Biochemist: The site on this SnoaL-like domain-containing protein from Bacteroidota mixes greasy side chains with exposed backbone and charged groups. How does a minibinder cover the grease without burying polar atoms unpaired?

The target sequence is MTPKNLLKALVLAVLTVNSSVAFSNNSHTPENLIKRDSTMKIQHYTEVVDNYIRFLNEKNLEGILSLFADNGSVEDPVGSKIISGKAGLREFYSGAVNIDLKLKRTGPVRVAGMEAAFPFQLLMEVNSIPTITDIIDVFRFDEEGKIVQMRAFWGPVNQRQATE

The starting binder is MDEELREELYEIAKKAVEEFLEKNPDSPADGFKYTQLGFFLIWALEQGNEELIEKLIDNADPEEKEFFDSLLKAIREKAKKR

Structural biologist: It lays helix 2 across target F92, M124 and W154, while helix 1 reaches P156 and V157 and helix 3 meets N127 and I129. Every structure and outcome here is computed, and none rests on a binding measurement. Each mutant is compared with the template, the best binder so far.

Biochemist: What does L52A do in the binder's helix 3?

Structural biologist: The calculation is indifferent, so the template stays. Leucine rests against target I129, which alanine hardly reaches. That edge contact appears dispensable.

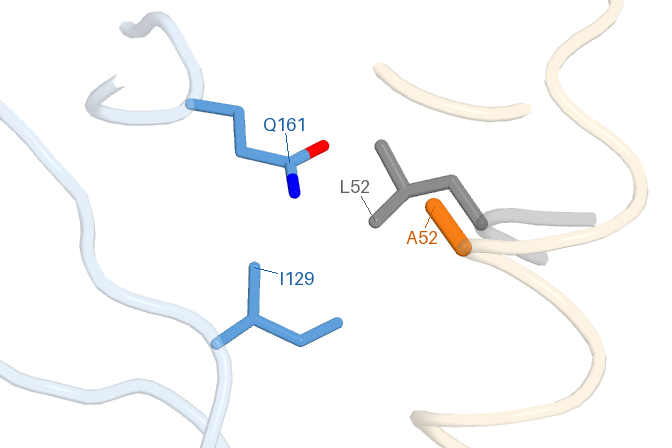
L52A near target I129 and Q161, with the old side chain gray, the new one orange and target residues blue. Here and below, any dashes link polar atoms that lie close in one sampled model; the discussion ignores those that don't recur across predictions.

Biochemist: And W43F, in helix 2?

Structural biologist: It comes out about level, and W43 stays. Phenylalanine still lies against target Q159 and R160, but loses Q161 and tryptophan's hydrogen bond to the Q159 backbone. New contacts elsewhere may compensate.

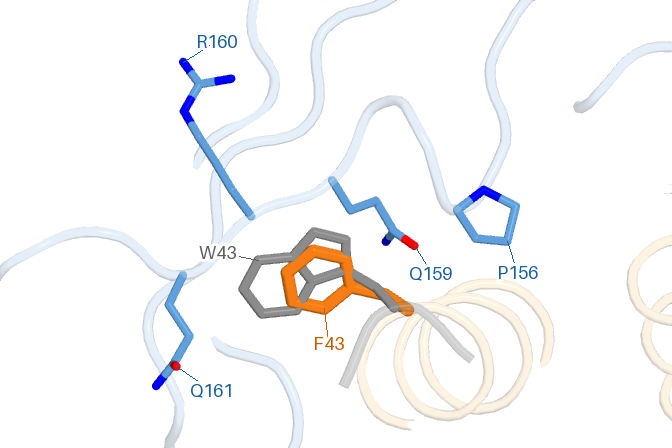
W43F beside target P156, Q159, R160 and Q161.

Biochemist: What about its neighbor, I42V?

Structural biologist: There is no real change, and I42 remains. Both side chains meet target P156, so the extra carbon seems to add little.

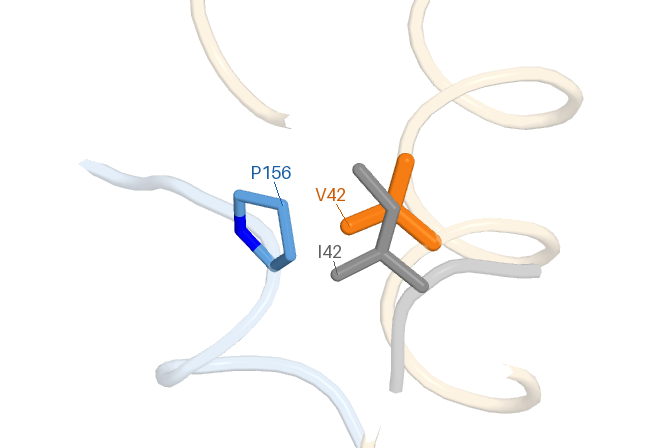
I42V beside target P156.

Biochemist: How does K14I fare, in helix 1?

Structural biologist: It is favored by the calculation and becomes the template. Lysine only grazes target G79, whereas isoleucine settles against G79 and S80. A branched, nonpolar side chain probably covers this loop better than a flexible, charged one.

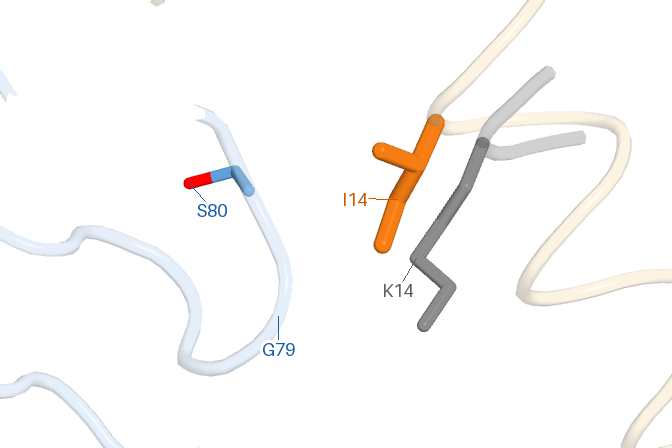
K14I beside target G79 and S80.

Biochemist: What about F39M in helix 2 with E64T in helix 4?

Structural biologist: The pair is neither favored nor disfavored, and is not kept. Methionine retains target W154 and P156 but gives up the ring's contacts with P77 and G155. Either residue at binder position 64 only brushes target N127.

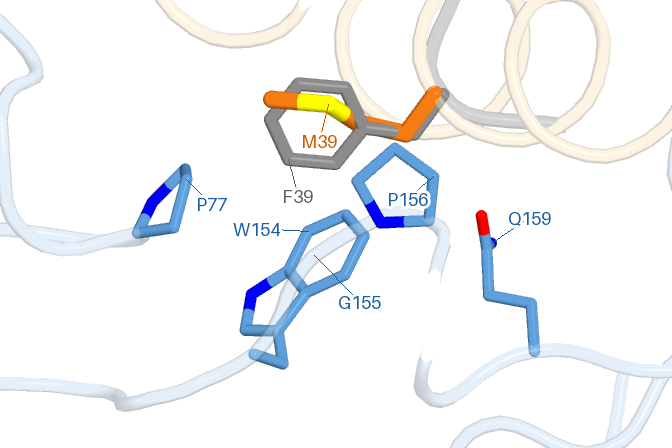
F39M among target P77, W154, G155 and P156.

Biochemist: And F40V, in helix 2?

Structural biologist: The calculation disfavors it. Phenylalanine spans target V126, I129, T131 and Q161, and its backbone hydrogen-bonds to Q159. Valine keeps only V126, presumably being too short to bridge these strands.

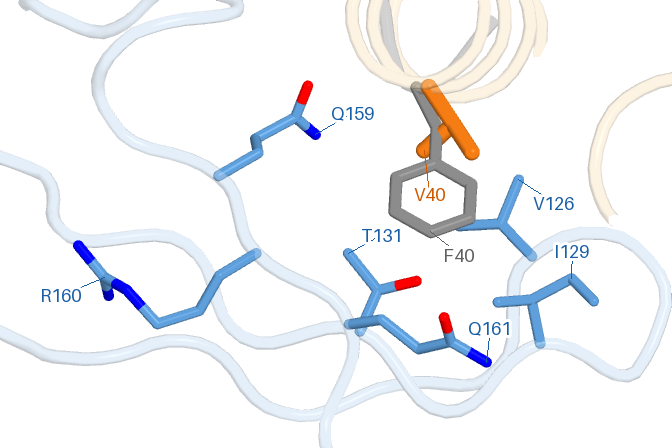
F40V among target V126, I129, T131 and Q159.

Biochemist: What happens with A60R, in the loop after helix 3?

Structural biologist: It is strongly disfavored. Alanine skims target N127, arginine finds no lasting partner, and binder N59 loses its hydrogen bond to the N127 backbone. The bulk may disturb the loop, though these contacts hardly explain so large a loss.

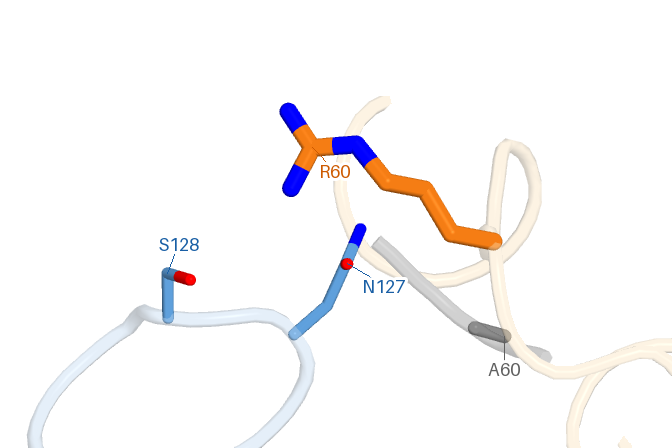
A60R near target N127 and S128, with the old binder laid onto the new pose.

Biochemist: Back in helix 1, what does I14H do?

Structural biologist: This replacement is disfavored, so isoleucine stays. Histidine also contacts target G79 and S80, but binder E18 loses a hydrogen bond to the target's K81 backbone. A flat, polar ring may fit the loop less well.

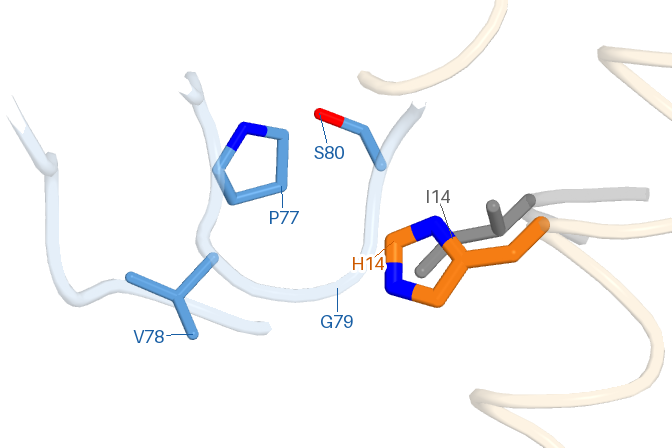
I14H beside the target loop from P77 to S80.

Biochemist: And F40P?

Structural biologist: The calculation disfavors it heavily, and yields no reliable placement of the binder. Proline removes the ring that covers target V126, I129 and T131, and lacks a backbone NH, so it may also distort helix 2.

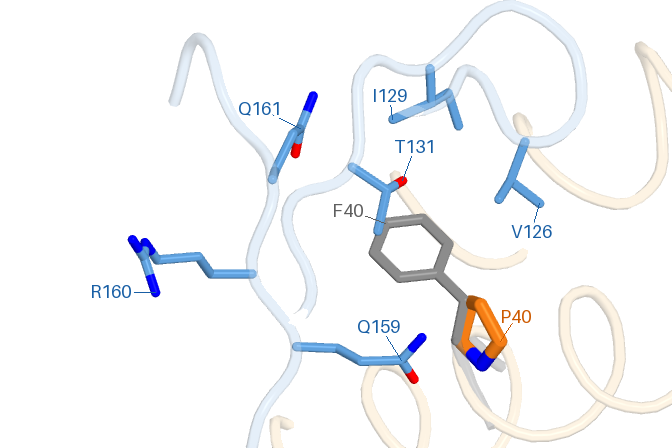
F40P with target V126, I129, T131 and Q159.

Biochemist: How about I14F together with L52Q?

Structural biologist: That mutant is strongly disfavored too. The pose is too uncertain for contacts to be read. Phenylalanine could crowd target G79 and S80, or glutamine could upset the nonpolar packing near target I129, but I cannot assign the blame.

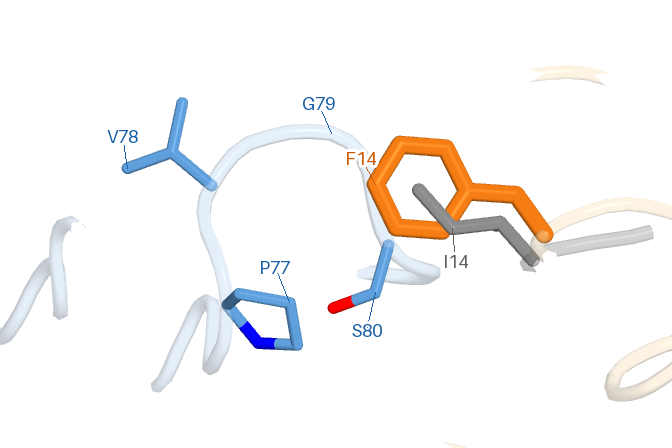
I14F with the target loop from P77 to S80.

Biochemist: What does Y10Q do in helix 1?

Structural biologist: The calculation favors it, and it joins I14 in the template. Tyrosine lies against target G155 and P156 and hydrogen-bonds to the V78 backbone; glutamine keeps only P156. Binder L56 also regains target N127. Perhaps a slimmer side chain lets the binder seat better, but the contacts alone do not explain the gain.

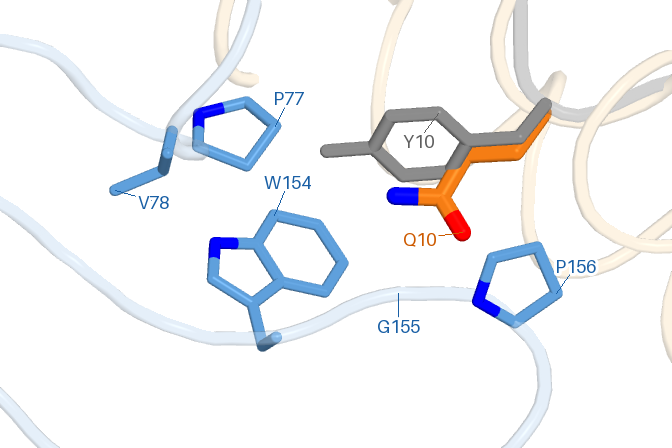
Y10Q near target V78, G155 and P156.

Biochemist: What if Q10Y is combined with E18V, in the same helix?

Structural biologist: The pair is disfavored by a wide margin. Tyrosine recovers its old contacts, while valine forfeits glutamate's hydrogen bond to the target's K81 backbone and gains no stable partner. Undoing the previous gain should cost something, and losing that polar contact may add to it.

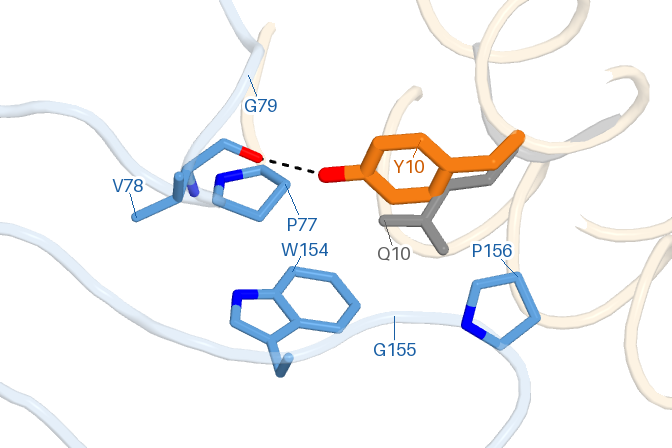
Q10Y near target V78, G155 and P156.

Biochemist: And R6M in helix 1 with G31R in helix 2?

Structural biologist: Together they are favored, and both enter the template. Methionine packs against target V157, which the old arginine scarcely reaches. R31 lies on target F92, where glycine offers no side chain, despite coming near the like charge of target K81. Both plausibly add nonpolar contact, so neither gets sole credit.

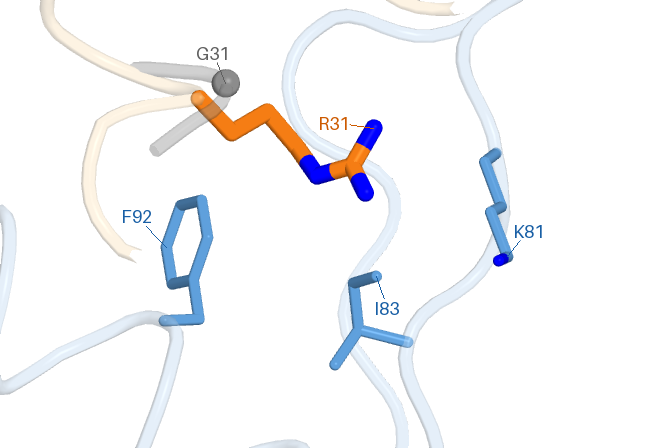
G31R beside target K81, I83 and F92.

Biochemist: What about P28E with W43R, both in helix 2?

Structural biologist: This pair is favored by the calculation and carried forward. Proline contacts only target E91. Glutamate adds I83 and F92, a salt bridge to K81 and a backbone hydrogen bond to E91, and it may ease the positive charge around binder R31. R43 retains target P156 and the bond to the Q159 backbone, trading tryptophan's packing along Q159 to Q161 for V157. Either replacement could drive the gain.

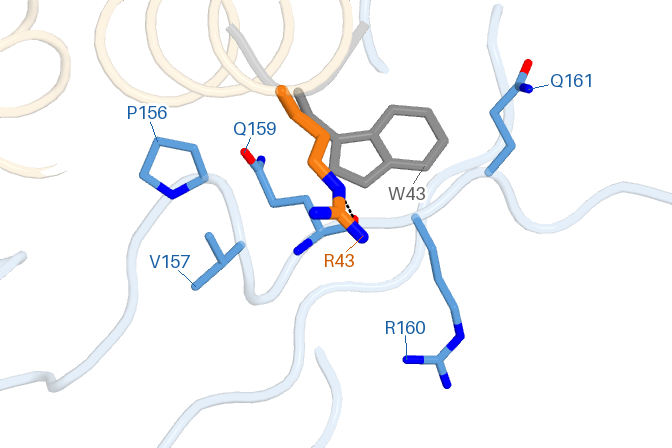
W43R among target P156, V157, Q159, R160 and Q161.

Biochemist: How do P25E, in the loop before helix 2, and N59G, in helix 3, fare together?

Structural biologist: The calculation shows no preference, so the template holds. E25 loses proline's faint touch on target E91, and glycine gives up asparagine's packing and hydrogen bond at target N127. Binder S27 gains a hydrogen bond to E91, possibly offsetting that.

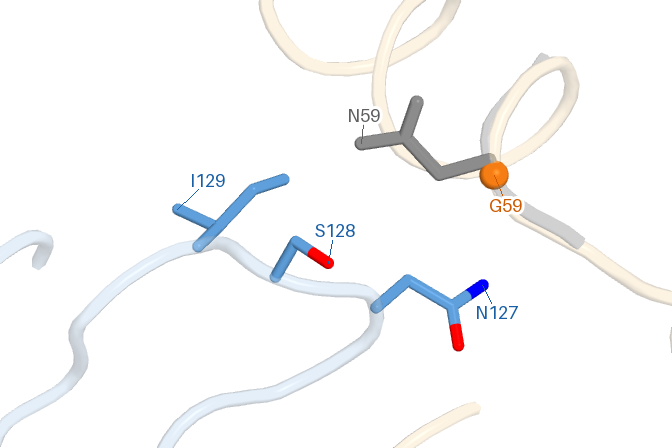
N59G beside target N127, S128 and I129.

Biochemist: And L37T with R43L, in helix 2?

Structural biologist: They roughly tie with the template and are set aside. Threonine meets target V126 more closely than leucine does. L43 packs against target P156 and Q159 without arginine's hydrogen bond. The salt bridge from binder E28 also disappears, so neither polar link looks indispensable.

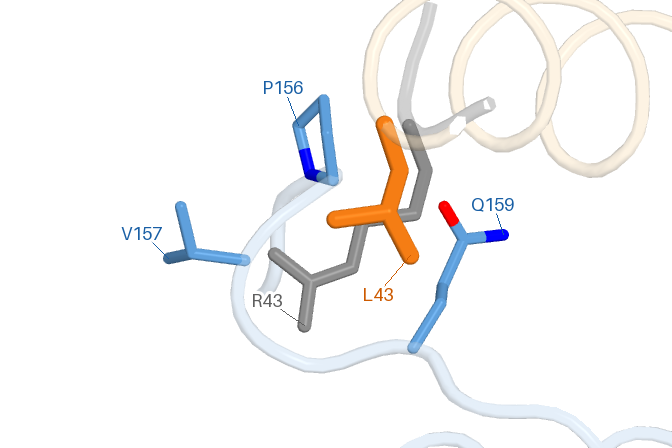
R43L beside target P156, V157 and Q159.

Biochemist: What comes of F39Y with F40N?

Structural biologist: The calculation strongly disfavors them. Tyrosine preserves the contacts of F39. Asparagine adds a hydrogen bond to target Q159 but abandons I129, T131 and R160. Given F40V, I suspect the missing ring, though the tyrosine hydroxyl could also cost something.

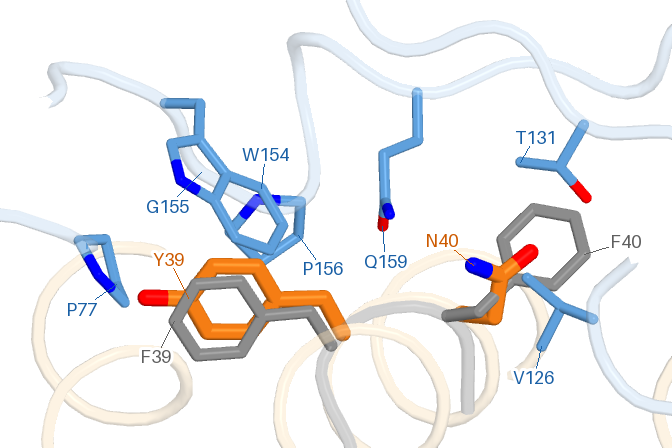
F39Y and F40N among target P77, V126, T131, W154 and Q159.

Biochemist: And Q10T with I14V?

Structural biologist: They are disfavored, and the template stands. Threonine still meets target P156, but valine keeps S80 and loses G79. Farther off, binder E28 loses target I83 and its salt bridge to K81. The shorter side chains may shift the seating, but their effects are not separated.

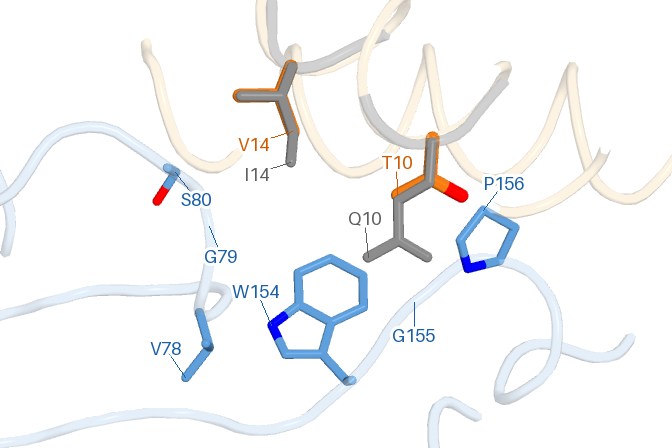
Q10T and I14V near target G79, S80 and P156.

Biochemist: Which design is best overall?

Structural biologist: The one carrying R6M, Y10Q, K14I, P28E, G31R and W43R. The calculation favors it greatly over the start, and its predicted interface is confident.

Its sequence is MDEELMEELQEIAIKAVEEFLEKNPDSEADRFKYTQLGFFLIRALEQGNEELIEKLIDNADPEEKEFFDSLLKAIREKAKKR

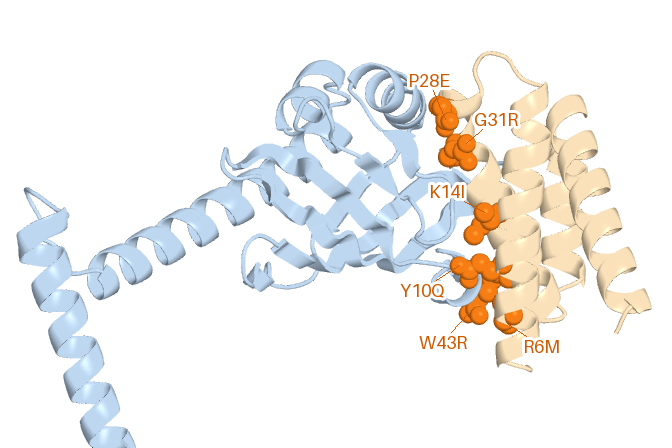
The final complex, with the target pale blue, the binder pale orange and side chains that differ from the start as orange spheres.

Biochemist: So what does this target want from a binder?

Structural biologist: The predictions favor a largely nonpolar face on helix 2, with binder F40 spanning target V126, I129 and T131. Binder F32, T35 and Q36 cover the region of target M124 and W154, although no replacement tests them. Binder F39 lies on target P77, W154 and P156, and methionine appears tolerable there.

In helix 1, they favor isoleucine at position 14 against target G79 and S80, and glutamine over tyrosine at 10, with glutamate probably worth keeping at 18. M6 with R31, and E28 with R43, are supported as pairs, extending coverage around target K81, F92 and P156. Binder positions 42 and 43 allow some variety, and 52 accepts alanine.

The predictions argue against a small residue or proline at 40, lysine or histidine at 14, and arginine at 60. Mutants containing N40, or F14 with Q52, also fare badly. An extra hydrogen bond is not in itself a predicted gain, and seems a poor trade for well-fitted nonpolar contact.